# Mutating a minibinder against a cupin type-2 domain-containing protein

The target is a cupin type-2 domain-containing protein, possibly just one domain of it.

Target sequence: MSQVVQPGEGESYWQPVPANGFVEIALAQAKSKEAAGLDVGTQEVAAGCAVREHVHNHHEEVIFVLDGDGRAVIDGKDYPMRCGTILYLAPGSRHQFINQGDAPLRFCFVLMPGGLKDFFSAVGRPRTPGGNPPEPFDRPSDVEAIEKRTVFGDLD

Starting binder: GYEIKMLISQVKTQIDLVEERIKFLEKQGDKHKAEIAELKKKLPIAKKLLVKVEALYREMEANGLGDDNPEAAARRARYAATLRALR

All structures here are predicted, and every outcome is computed from them rather than measured.

## Thr13→Gly and Gln14→Asn

This variant is predicted to bind worse than its parent, the starting binder. Both positions lie in helix 1, where Thr13 rests against the target's Cys49 and Gln14 hydrogen-bonds to its Gln100. The variant cannot be placed reliably, so its contacts are unknown. Glycine removes a side chain and tends to destabilize helices, while asparagine has less reach than glutamine. Either could be responsible.

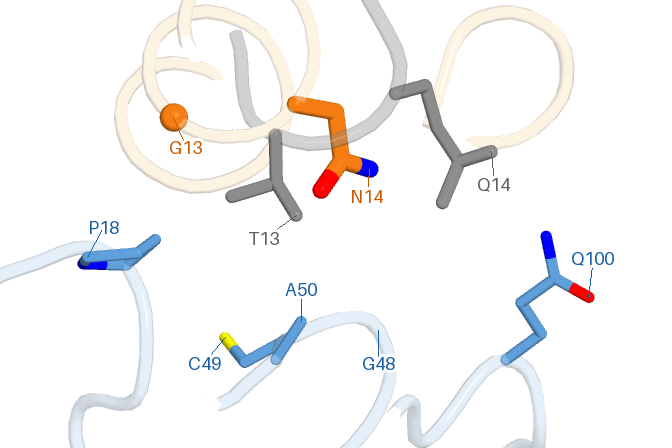
Thr13→Gly and Gln14→Asn near the target's Cys49 and Gln100, with old side chains gray, new ones orange and target residues blue. Only one of the repeated predictions is pictured each time, with dashes for its possible hydrogen bonds; the text follows the consensus of the predictions, so the two can differ.

## Tyr2→His, Ser9→Gln and Thr13→Ser

The modelled interaction gets weaker. In the parent, Tyr2 lies against the target's Pro133, and Ser9 hydrogen-bonds to the target's Asn20 while touching Pro136. No dependable binding mode emerges for the variant. Histidine offers a smaller ring, glutamine may be too long for serine's spot, and serine at 13 lacks threonine's methyl group, but these effects cannot be separated.

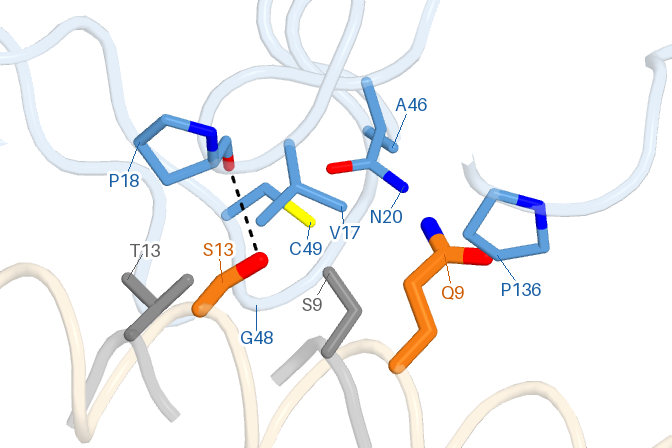
Ser9→Gln and Thr13→Ser beside the target's Asn20, Cys49 and Pro136.

## Ser9→Gln, Gln14→Lys and Leu17→Arg

Together, these helix 1 mutations are predicted to weaken binding. They alter the binder's hydrogen-bonding partners for the target's Asn20 and Gln100, and put a charge where Leu17 covers the target's Ile98. The variant's placement is uncertain, though a charged group is plausibly a poor substitute for leucine on that hydrophobic strand residue.

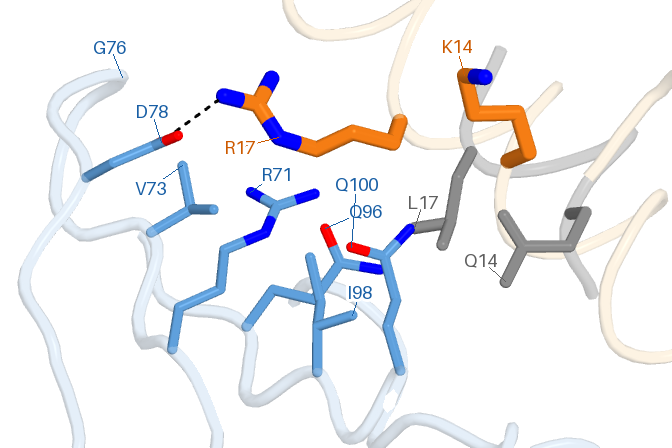
Leu17→Arg and Gln14→Lys with the target's Arg71, Ile98 and Gln100.

## Tyr2→Asp, Lys5→Arg and Glu20→Lys

This combination is predicted to be damaging. The parent's Tyr2 meets the target's Pro133, Lys5 lies along Glu135 and Pro136 and forms a salt bridge with the former, and Glu20 grazes Gln96. Arginine keeps the charge at 5, but aspartate gives up the ring at 2 and lysine reverses the charge at 20. Without a trustworthy model of the complex, the cause stays open.

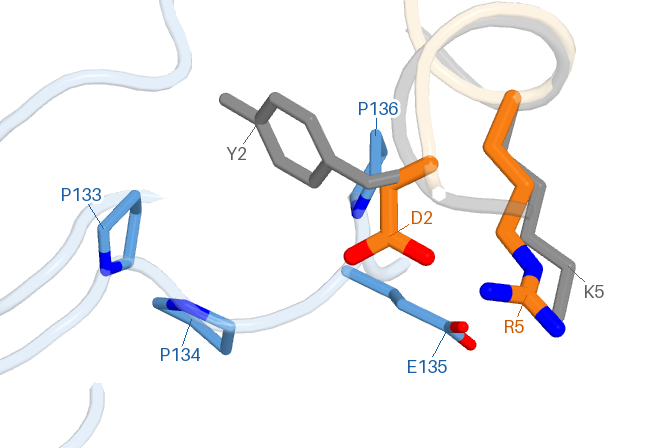
Lys5→Arg and Tyr2→Asp by the target's Pro133 to Pro136, with the variant laid onto the parent's pose.

## Tyr2→Ser and Phe24→Trp

Predicted binding is weaker, and the variant finds no convincing position on the target. The mutations sit at opposite ends of helix 1. Serine removes the ring that touches the target's Pro133, while tryptophan enlarges the one against its Gly76. Aromatic rings stack well on proline, so losing Tyr2 is a reasonable suspect, as is crowding at 24.

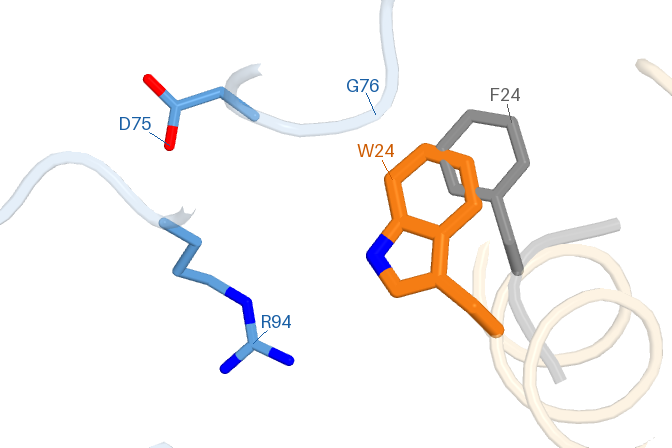
Phe24→Trp near the target's Asp75, Gly76 and Arg94.

## Lys5→Glu and Gln10→Tyr

The pair is predicted to bind worse. Glutamate places a negative charge where Lys5 pairs with the target's Glu135. Tyrosine replaces a glutamine that hydrogen-bonds to the backbone of the target's Ala47 and fits against Gly48. Repulsion and bulk are both plausible problems, but the modelled complex is too uncertain to show either.

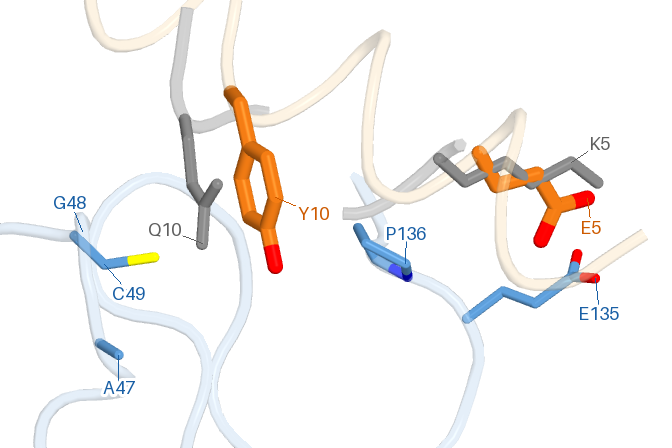
Gln10→Tyr and Lys5→Glu near the target's Ala47, Gly48 and Glu135, with the variant laid onto the parent's pose.

## Glu3→Ala and Tyr57→Asp

The modelled interaction gets much stronger. Neither position 3 in helix 1 nor position 57 in helix 2 holds a steady contact with the target, before or after. Elsewhere, the binder's C-terminal Arg87 now leans on the target's Gln100 and hydrogen-bonds to its backbone, while the Lys5 salt bridge to the target's Glu135 disappears.

The effect appears indirect, perhaps through how the helices settle together, and neither mutation can take the credit alone. This variant becomes the parent.

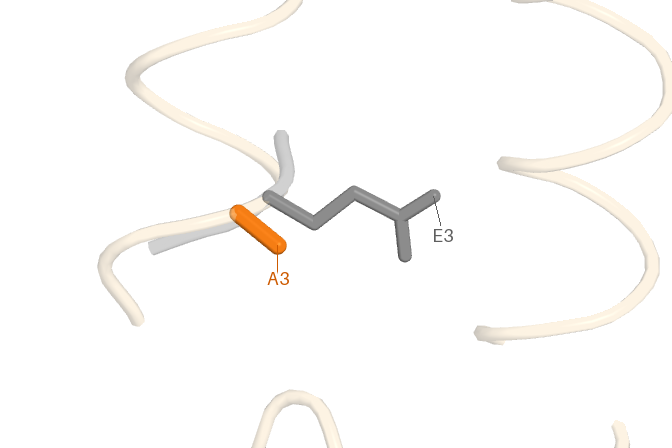
Glu3→Ala, with no target residue close enough to draw.

## Lys23→Ala, Lys31→Ala and Asn69→Asp

These mutations are predicted to be tolerated, with no clear gain. Position 23 is in helix 1 and the other two are in loops, and none engages the target with either side chain. The binder becomes more negative to little effect, and the parent is kept.

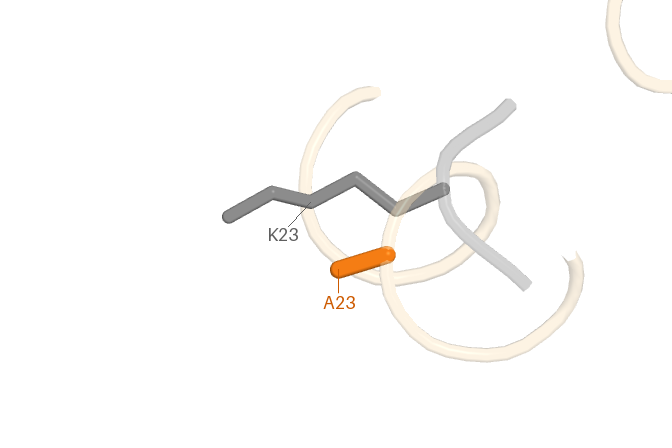
Lys23→Ala, with no target residue in range.

## Thr13→Val and Arg87→Lys

Predicted binding is about the same. Valine is branched like threonine but has a methyl in place of the hydroxyl. It keeps the contact with the target's Cys49 and also reaches Pro18, suggesting that the hydroxyl is dispensable. Lys87 reproduces arginine's contacts with the target's Gln100, including the backbone hydrogen bond. Neither mutation is carried forward.

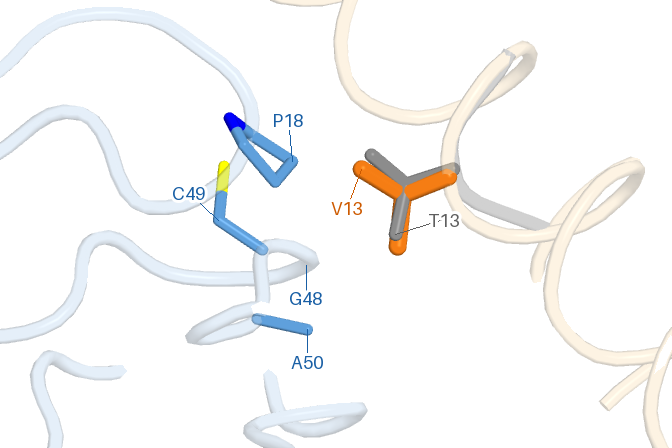
Thr13→Val among the target's Pro18, Gly48, Cys49 and Ala50.

## Lys52→Glu and Asn69→Asp

The modelled interaction is essentially unchanged. Position 52 in helix 2 and position 69 in a loop make no lasting contact with the target in either form, which probably explains why even a charge reversal matters so little. The parent stays.

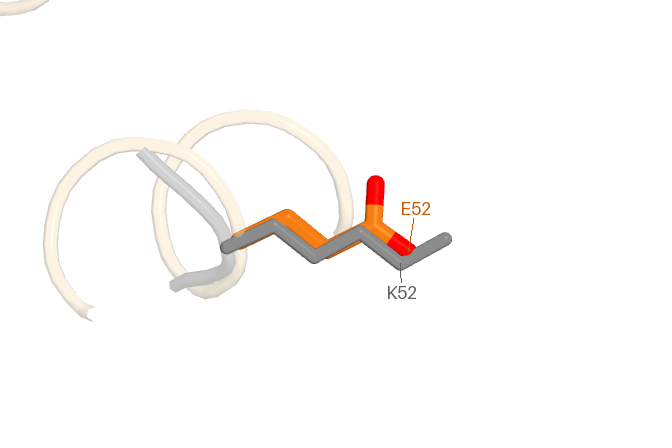
Lys52→Glu, with no target residue nearby to show.

## Lys23→Ala and Asn69→Asp

This variant is predicted to bind about as well as the parent, which is retained. Both residues again stay clear of the target. The result matches the earlier variant that also carried Lys31→Ala, so that mutation seems to add little in this setting.

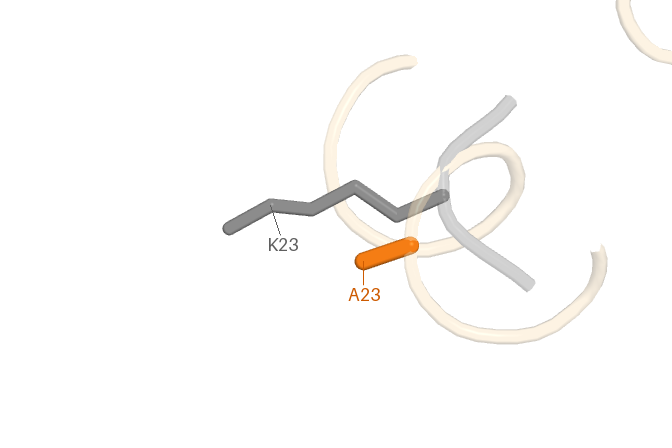
Lys23→Ala, with no target residue near enough to appear.

## Gln14→Asn and Glu20→Trp

These helix 1 mutations are predicted to weaken binding sharply. Asn14 loses glutamine's hydrogen bond to the target's Gln100, presumably because it is a methylene shorter. Where Glu20 only brushes the target's Gln96, Trp20 hydrogen-bonds to its Glu53 and lies against Val73. The binder's Arg21 also gains a salt bridge to the target's Asp78.

New contacts evidently do not guarantee a better prediction. Both variants containing Asn14 fare worse, which casts suspicion on it, although the bulky tryptophan may share the blame.

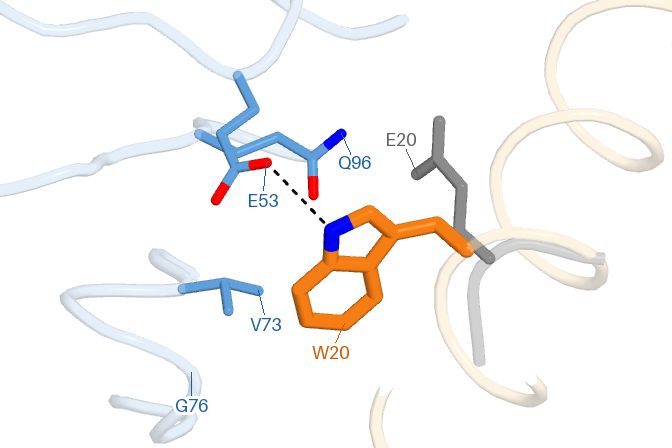
Glu20→Trp with the target's Glu53, Val73, Gly76 and Gln96.

## Phe24→Leu, Lys31→Ala and Lys52→Glu

This set is predicted to strengthen binding. Leu24 keeps phenylalanine's contact with the target's Gly76, while Ala31 and Glu52 remain off the interface. One turn away from position 24, the binder's Arg21 forms a salt bridge with the target's Asp78.

A smaller hydrophobic side chain may let this end of helix 1 sit better against the Gly76 loop. The other two mutations appeared in neutral variants, making Leu24 the likeliest contributor, but it is never tested alone. All three pass into the new parent.

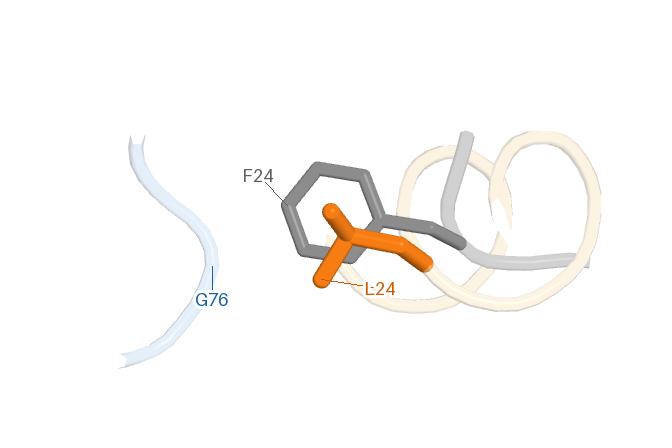
Phe24→Leu next to the target's Gly76.

## Leu17→Asp, Leu24→Ala and Arg87→Gly

The variant is predicted to bind worse. Asp17 trades leucine's contact with the target's Ile98 for a salt bridge to Arg71 and a hydrogen bond to Gln100. Ala24 no longer reaches the target's Gly76, and Gly87 lets go of Gln100.

The losses spread along helix 1: Ser9 leaves the target's Pro136, and Gln14 and Glu20 lose hydrogen bonds to the target's Gln100 and Gln96, respectively. The new polar contacts apparently cannot make up for all this.

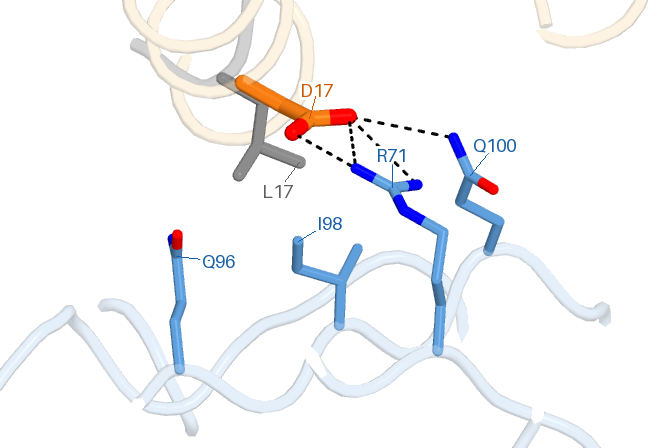
Leu17→Asp among the target's Arg71, Gln96, Ile98 and Gln100.

## Lys5→Tyr and Arg84→Ser

Here the modelled interaction gets far weaker. Tyr5 touches the target's Pro133 and Pro136, where lysine lay along Glu135 and Pro136. In helix 3, Ser84 loses arginine's salt bridge to the target's Asp102.

The binder also shifts. Its Met6 and Gln10 now press against the target's Ala47 and its Lys12 reaches Val17, but Tyr2 loses hold of Pro133, Pro134 and Pro136. The new tyrosine may displace Tyr2 from these prolines, or the missing salt bridge may let the binder slide.

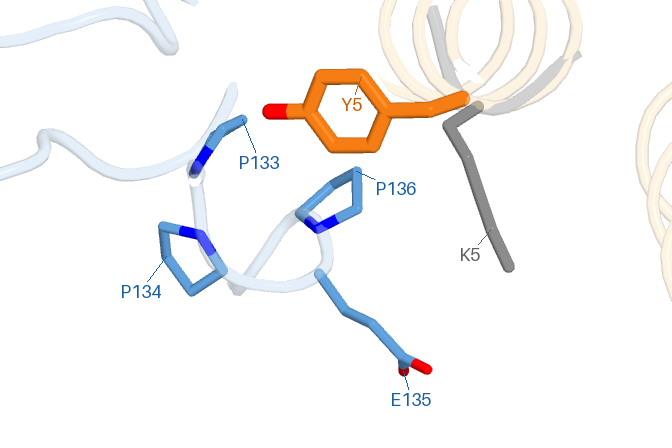
Lys5→Tyr beside the target's Pro133 to Pro136, with the parent laid onto the new pose.

## Ser9→Arg, Gln28→Thr and Arg84→Glu

This combination is predicted to be severely damaging, and no reliable complex emerges. Arginine is much larger than Ser9, which fits by the target's Asn20 and Pro136. Glu84 puts a like charge where arginine pairs with the target's Asp102. Gln28, in helix 1, only skims the target's Gly76, so crowding at 9 and repulsion at 84 seem the likelier causes.

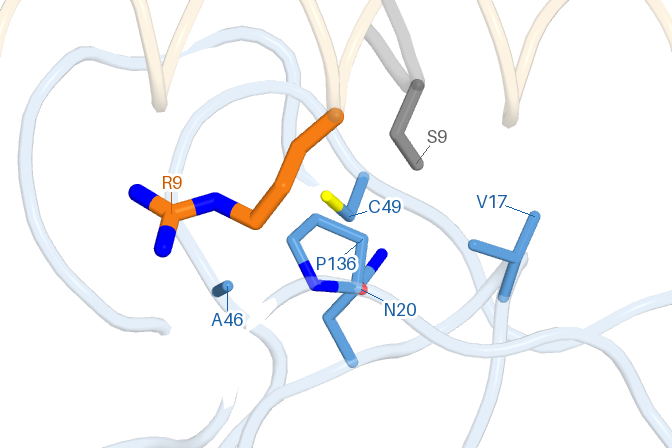
Ser9→Arg near the target's Val17, Asn20 and Pro136.

## The best design and what the target wants

The best design carries Glu3→Ala, Phe24→Leu, Lys31→Ala, Lys52→Glu and Tyr57→Asp. It is predicted to bind far better than the starting binder, with a confidently modelled interface.

Final binder: GYAIKMLISQVKTQIDLVEERIKLLEKQGDAHKAEIAELKKKLPIAKKLLVEVEALDREMEANGLGDDNPEAAARRARYAATLRALR

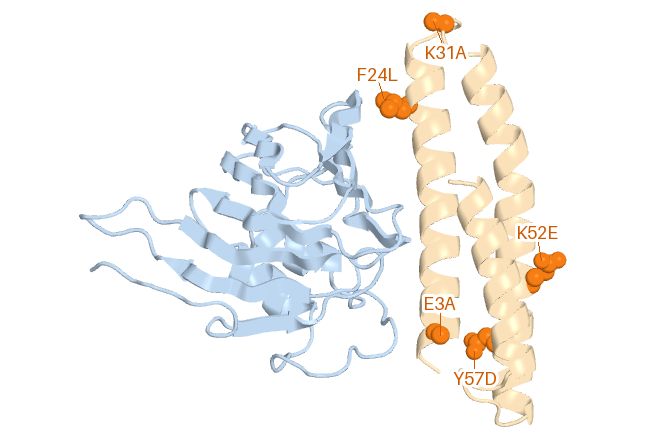
The final complex, with the target pale blue, the binder pale orange and the side chains that differ from the start as orange spheres.

The predictions favor a binder whose first helix carries most of the interface. At its start, they favor aromatic Tyr2 on the target's proline-rich loop, supported by the long side chains of Lys5 and Met6 at Pro136. Next come a small hydrogen-bonding Ser9 for the target's Asn20, Gln10 for the Ala47 backbone, threonine or valine at 13 for Cys49, and a full-length Gln14 for Gln100.

Further along, the favored binder has hydrophobic leucines at 17 and 24, against the target's Ile98 and Gly76, with Glu20 and Arg21 pairing with its Gln96 and Asp78. Near the C-terminus, Arg84 meets the target's Asp102, and either arginine or lysine at 87 holds its Gln100.

The predictions disfavor variants that remove the ring at 2 or shrink it, enlarge residue 9, shorten residue 14, put a charge at 17 or lose the positive charge at 84. The same goes for those with tyrosine at 5 or 10, or tryptophan at 20 or 24. Each of these mutations comes with others, so the individual warnings are inferences. Positions away from the interface also deserve attention: several are predicted to tolerate charge changes, and the largest computed gain comes from a pair with no steady target contact.